Fitting a minibinder to a YceI-like protein

A methionine lies on one of the strands of this target, a lipid/polyisoprenoid-binding YceI-like domain-containing protein from Pseudovibrio. Its flexible, greasy side chain shares the site with small hydrophobic residues and a scattering of charges. Our binder has 64 residues and meets this surface with its helices and loops. The structures and every change in binding here come from prediction, not measurement.

The target: MSSFNSLRAAGLLAVSLIVSTPALAMDWTVNSEKSSLSFETTQNGQPLTGTFGTWDAAISLDPNTPETGSIEATISTGSADTGNGQINGTLTSDAWFNSSAYPDAVFSSDEIVATTGNRYEARGTLTIRGISVPLTLPFTLSVEGDEAHATAQVALMRSSFEMGQDISADTVPDKVAVTLDLWATR

The starting binder: DPLEEYLKKLPPEVLKVAEEYQRVYKENGGANAFQGLFAEDSSEEEKKLFDKFVELYTEWKKKQ

Co-folded model of the target and the binder:
């Protein structure tokens, strides 16, 4: 009486399907090793440059319908590095970034539009030291396969964020040039 | 509109330069921008207007 052996053999051929859910096609991941976020100013007329060592961005963007996209960049203010430890300490202090109270600067887009050629504008808000200022970020974008390269250069006014107000604009200008060189994959 | 709210807070002399910058920016193919905009390929007129804005804004903020 072995009628159960044939049923067991038939019942044990279960096929497990592993379904990989694809990432959203228009979500981009920043390649931090290829990317940079830098700033440039002067101190008493001498060049003063720095980079942010820790930052990332949540990016949803279809270059053909940019109005459906969004960008939220988060920058660790404590990661500012000028190559000078004393200046780095000053930058994170209460009068400057106040990094202990405000560890992140955040850019959040409200609208992304194409302009001319391969140029775009991310219209949004930049928050530093808990102070929010409207900012439009013009950038170029090229996409080749699953890799995107974006570049932007903007000028900011440190006084808009109440940064370093005990230092005259003759010593450190109000205008700070910021350069973004961003590589991302999907 | 956050940009309109920001511009309303500016004193008249600062606002006038900001509005002229926006006009020139749009003439040069920009959509709508203000505050912290400096593209590498900005026109000489855009650069001059932005620098004037920075000068006037900085003077105003010193008095705050």
């Amino acid at each position: 009486m072995s009628s159960f052996n044939s049923l067991r053999a038939a019942g044990l051929l279960a096929v497990s399907l592993i379904v990989s859910t694809p990432a959203l096609a228009m979500d981009w991941t920043v390649n931090s090793e290829k990317s940079s976020l830098s700033f440039e100013t002067t101190q008493n007329g001498q060049p003063l440059t720095g980079t942010f060592g820790t930052w990332d961005a949540a990016i949803s963007l279809d270059p053909n319908t940019p109005e459906t996209g969004s960008i939220e960049a988060t920058i660790s203010t404590g990661s500012a590095d000028t190559g000078n430890g004393q200046i780095n300490g000053t930058l994170t202090s209460d009068a400057w970034f106040n990094s202990s109270a405000y560890p992140d600067a955040v850019f959040s887009s409200d609208e992304i539009v194409a302009t001319t050629g391969n140029r775009y504008e991310a219209r949004g808000t930049l928050t530093i030291r808990g102070i929010s200022v409207p900012l439009t970020l013009p950038f170029t974008l090229s996409v080749e396969g699953d890799e995107a390269h974006a570049t932007a250069q903007v000028a900011l006014m440190r006084s808009s964020f109440e940064m370093g107000q005990d230092i005259s604009a003759d010593t450190v200008p109000d205008k700070v040039a910021v350069t973004l060189d961003l590589w991302a994959t999907r | 509109d956050p940009l309109e709210e920001y511009l309303k807070k500016l004193p008249p002399e600062v606002l006038k330069v900001a509005e002229e910058y926006q006009r020139v920016y749009k003439e040069n193919g920009g959509a709508n921008a203000f505050q912290g905009l400096f593209a590498e390929d900005s026109s000489e007129e855009e650069k001059k207007l932005f620098d004037k804005f920075v000068e006037l804004y900085t003077e105003w903020k010193k008095k705050q």

Each candidate applies one or more swaps to the best design so far and is compared with it.

We begin with Y6V/D41E/V54K. The binder's Tyr6 rests on the target's Pro134, Asp41 forms a salt bridge with the target's Arg119, and Val54 sits against the target's Met157. The trio makes predicted binding much weaker. No reliable pose emerges, so the new contacts are unknown. Putting a charged lysine against methionine could be costly, as could losing the tyrosine ring, but the effects can't be separated.

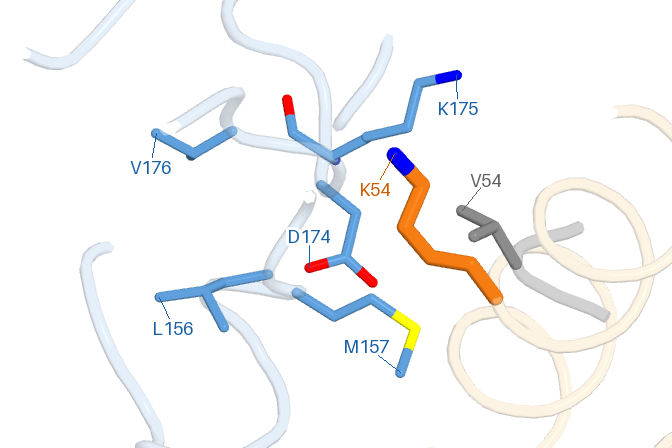
V54K, laid onto the earlier design's pose near the target's Met157, Asp174 and Lys175, with the old side chain gray, the new one orange and target residues blue. Here and below, any dashes link polar atoms that lie close in one sampled model; the description keeps to bonds found in a majority of the models.

F38K replaces a binder loop phenylalanine that leans on the target's Val154 and Ala155. The computed verdict is reduced binding, with no trustworthy pose. Lysine gives up a hydrophobic contact and brings positive charge near the target's Arg119, which may repel it.

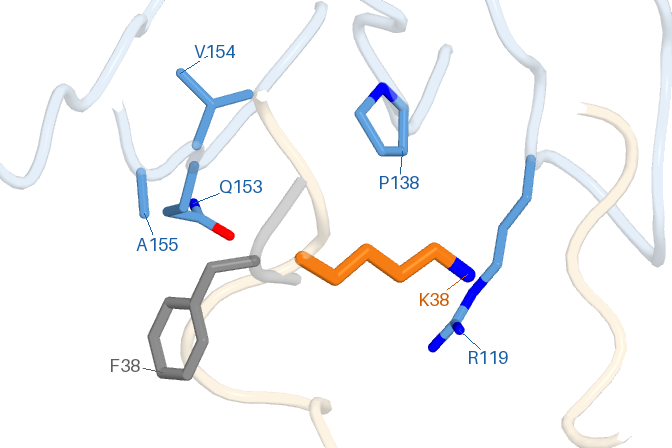
F38K beside the target's Arg119, Val154 and Ala155.

N32F changes a loop asparagine that only grazes the target's Glu121, Arg123 and Thr136. This variant is expected to be better able to bind. Phe32 lies against all three, reaches the target's Glu111 and Val113, and hydrogen-bonds to Glu121 through its backbone. Long charged side chains have hydrocarbon stems, which probably make a good bed for the ring. Contacts from the binder's Ala33, Gly36 and Tyr57 drop away, but N32F is carried forward.

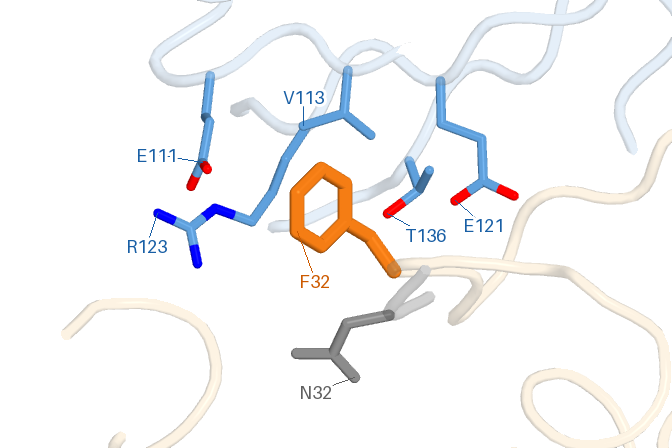
N32F among the target's Glu111, Val113, Glu121, Arg123 and Thr136.

Next comes A31R/G36S/F38Y. The binder's Ala31 has a backbone hydrogen bond to the target's Glu121, while Gly36 brushes the target's Ala155 and Phe38 now just skims its Gln153. Per the model, binding moves neither up nor down. Arg31 keeps the backbone bond and meets the target's Val113 and Thr115. Ser36 makes only glancing contact, and Tyr38 rests on Ala155 and hydrogen-bonds to the target's Lys175. The added contacts bring no clear net gain, so the swaps are set aside.

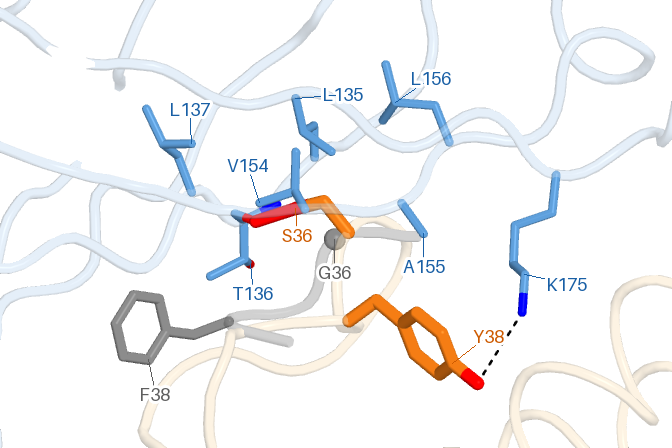
F38Y and G36S near the target's Val154, Ala155 and Lys175, with the old binder laid onto the new pose.

G29S adds a side chain to a loop glycine that hardly meets the target's Thr115 and Thr116. Edited this way, the binder is predicted to bind far less strongly, and it has no dependable pose. Such faint contacts don't explain the drop. Glycine may permit a backbone bend that serine resists.

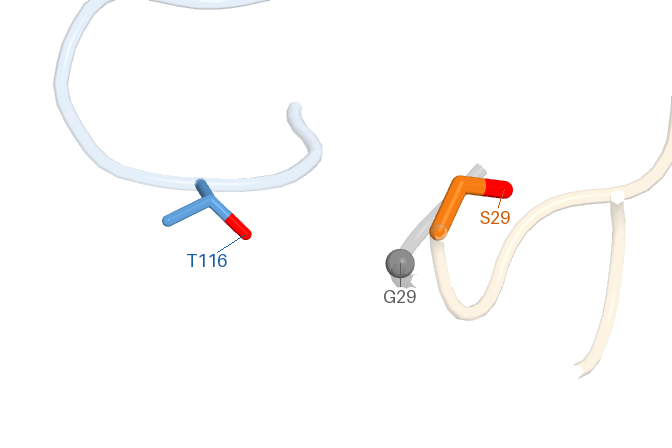
G29S next to the target's Thr116.

Q35W enlarges a loop residue that lightly touches the target's Val133, Pro134 and Leu135. It makes modelled binding about the same. Trp35 settles on the target's Met157 while the binder's Phe53 leaves it, perhaps just trading one ring for another. The best design so far keeps its glutamine.

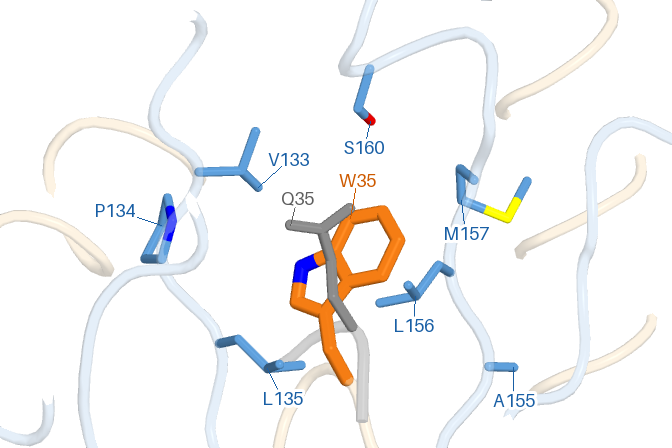
Q35W with the target's Pro134, Leu135 and Met157.

In A31S/L37F/T58E, the binder's Ala31 starts with its backbone bond to the target's Glu121, Leu37 grazes the target's Pro138, Val154 and Ala155, and Thr58 hydrogen-bonds to the target's Asp174. The predicted verdict is reduced binding. Ser31 adds hydrogen bonds to the target's Glu121 and Arg123, but the binder's Phe32 loses its hold on Glu111, Val113 and Arg123. Phe37 scarcely reaches the target, and Glu58 bonds to Asp174's backbone while crowding its negative charge. Either the repulsion or Phe32's lost contacts could be responsible.

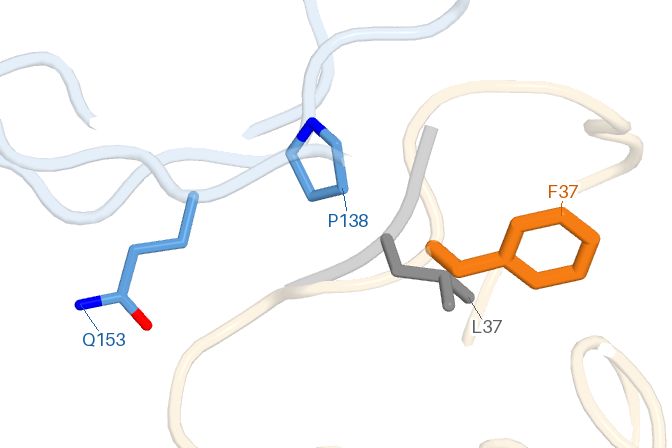
L37F near the target's Pro138 and Gln153.

A31H is a single swap at the alanine whose backbone bonds to the target's Glu121. The model suggests a binder just as able to bind. His31 preserves that bond and touches the target's Val113. Since every residue tried here keeps the bond, the backbone seems to supply the main contact. Alanine stays.

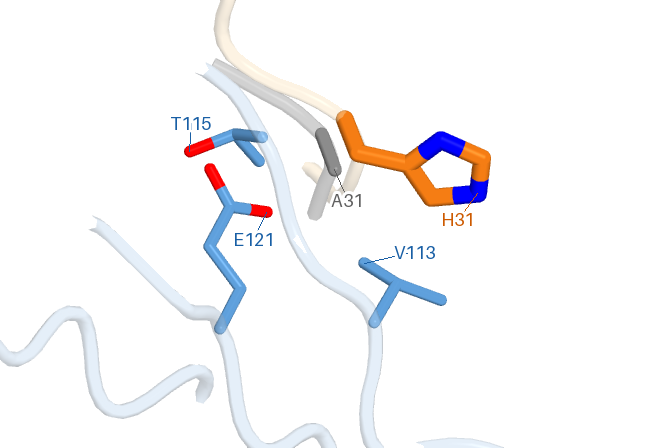
A31H alongside the target's Val113, Thr115 and Glu121.

L37I/V54L/K61E alters the binder's lightly engaged Leu37, along with Val54 on the target's Met157 and Lys61 on the target's Ser159. Computed binding moves downward. Ile37 remains marginal, and Leu54 covers both Met157 and the target's Lys175. Glu61 hydrogen-bonds to Ser159 but sits close to the target's Asp174. That meeting of like charges is a plausible culprit, though it isn't tested alone.

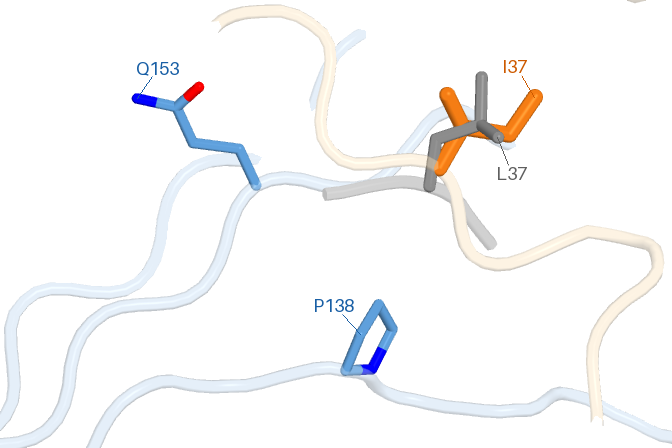
L37I by the target's Pro138 and Gln153.

Y25E replaces a tyrosine in the binder's second helix that both lies against and hydrogen-bonds to the target's Glu121. With this swap, the binder is expected to bind much less strongly. No convincing pose is found. The likely reason is that a ring and its hydrogen-bond donor give way to an acid facing another acid.

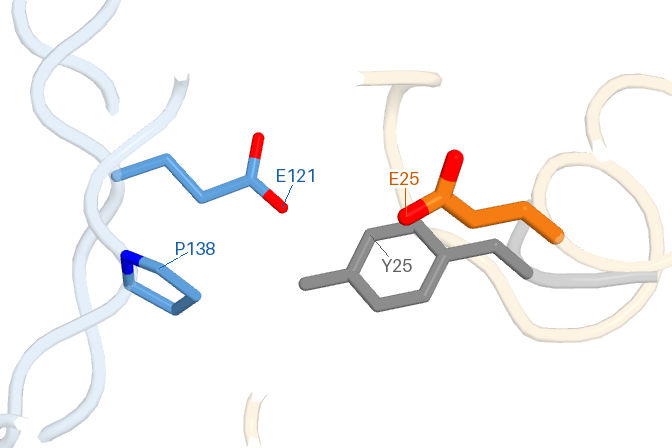
Y25E with the target's Glu121 and Pro138.

F38D/F53Y/Y57F involves three aromatic residues of the binder. Phe38 skims the target's Gln153, Phe53 rests on its Met157, and Tyr57 spans its Met157, Ser159 and Ser160. Together the swaps make predicted binding stronger. Phe57 stays on Met157, while neither Asp38 nor Tyr53 holds a consistent target contact. The contacts don't account for the gain, and no one swap can claim it. All three are carried forward.

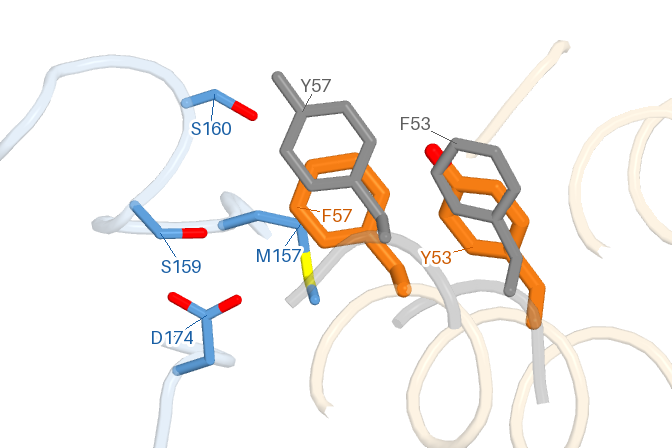
Y57F and F53Y around the target's Met157, Ser159 and Ser160.

E40L changes a loop glutamate that just brushes the target's Gln153. The modelled verdict is greatly improved binding. Leu40 presses against Gln153, and other contacts appear: the binder's Pro2 meets the target's Pro134, Ala33 forms a backbone hydrogen bond to the target's Thr136, and Phe34 rests on that same threonine. Leucine avoids the cost of stripping water from a charge, which may help the whole loop settle. E40L joins the best design so far.

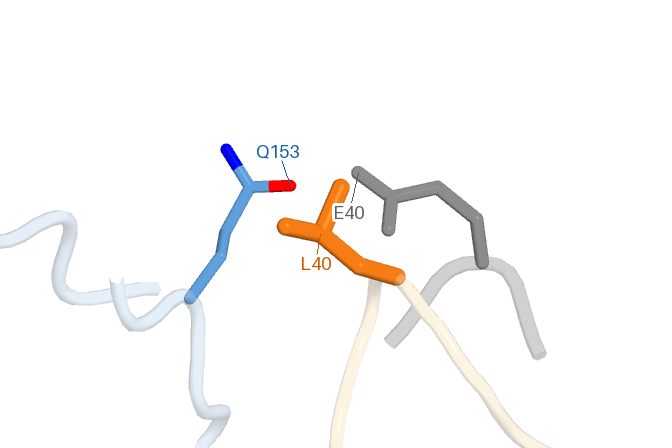
E40L against the target's Gln153.

P2A swaps a proline in the binder's first helix that sits on the target's Arg123 and Pro134. The variant is predicted to be far less able to bind. Ala2 only grazes Pro134. The binder's Phe34 loses the target's Thr136 and Pro138, and Leu37 loses a backbone hydrogen bond to the target's Ala155. A new hydrogen bond and salt bridge elsewhere don't compensate. Proline's rigid ring probably helps seat the binder so that the loop lines up.

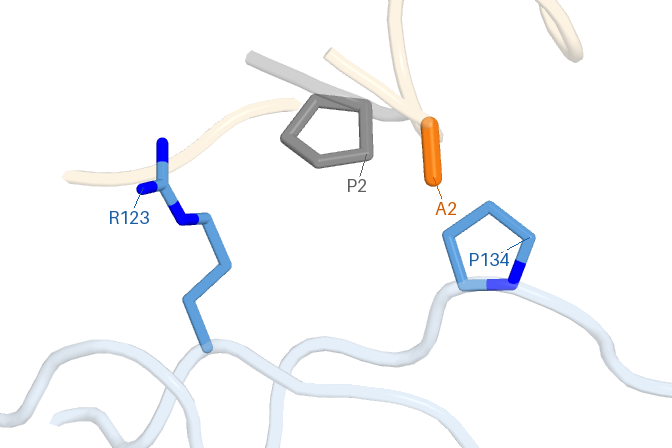
P2A beside the target's Arg123 and Pro134.

D1N/P2G/F57T changes the binder's Asp1, now in faint contact with the target's Arg123, Pro2 on Arg123 and Pro134, and Phe57 across the target's Met157, Ser159 and Ser160. Per the model, binding moves sharply downward, leaving no credible pose. Given P2A, losing the proline could be enough, though threonine also offers Met157 much less surface than a ring does.

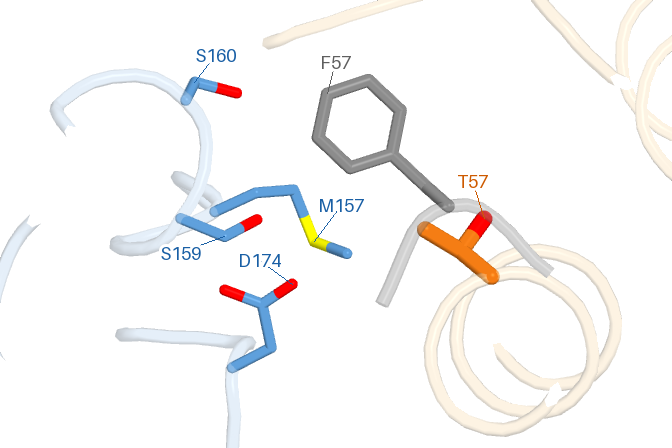
F57T near the target's Met157, Ser159 and Ser160.

Q35D replaces a glutamine that now hydrogen-bonds to the backbone of the target's Pro134. So edited, the binder is expected to bind about as strongly. Asp35 touches the target's Leu135 and hydrogen-bonds to its Thr136, and the binder's Leu37 gains hydrophobic contacts, but Pro2, Ala33 and Phe34 each give one up. Gains and losses appear to cancel, and the swap isn't kept.

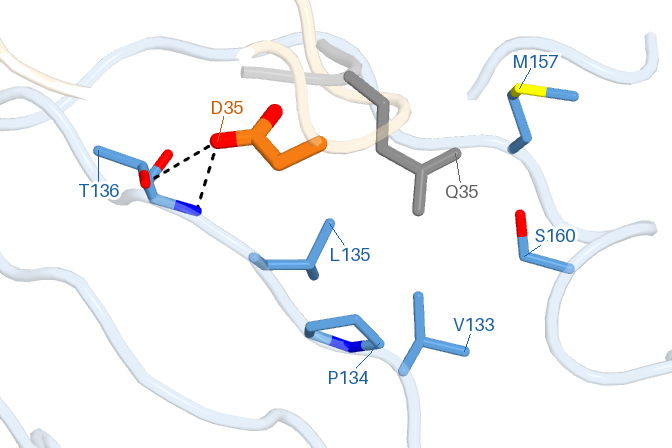
Q35D with the target's Pro134, Leu135 and Thr136.

The best design overall carries N32F/F38D/E40L/F53Y/Y57F. It is predicted to bind far better than the start, with a confidently modelled interface in which the binder's Asp38 pairs with the target's Arg119 and Tyr53 rests on the target's Met157.

Its sequence: DPLEEYLKKLPPEVLKVAEEYQRVYKENGGAFAFQGLDALDSSEEEKKLFDKYVELFTEWKKKQ

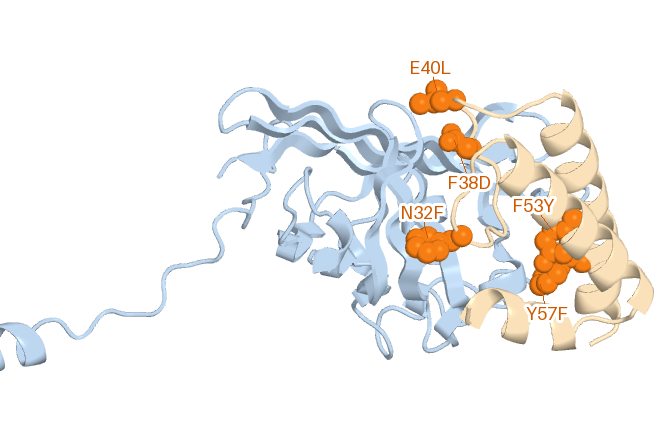
The final complex, with the target pale blue, the binder pale orange and the side chains that differ from the start as orange spheres.

So what does this target want? Single swaps give the clearest evidence. The predictions favor an aromatic ring at binder position 32, over the target's Val113, Glu121 and Arg123, and a tyrosine at 25 to bond with Glu121. They favor a hydrophobic leucine at 40 against the target's Gln153, proline at 2 against its Pro134, and glycine at 29. Binder positions 31 and 35 tolerate quite different side chains, with little gained.

With less certainty, the predictions favor covering the target's Met157 with rings at binder positions 53 and 57 and a valine at 54. Acids at 38 and 41 suit the target's Arg119, and one at 51 suits its Lys175, while the binder's loop backbone bonds to the target's Glu121, Thr136, Gln153 and Ala155. The predictions argue against lysine at binder position 38, an acid at 25 and, more tentatively, acids at 58 or 61 beside the target's Asp174.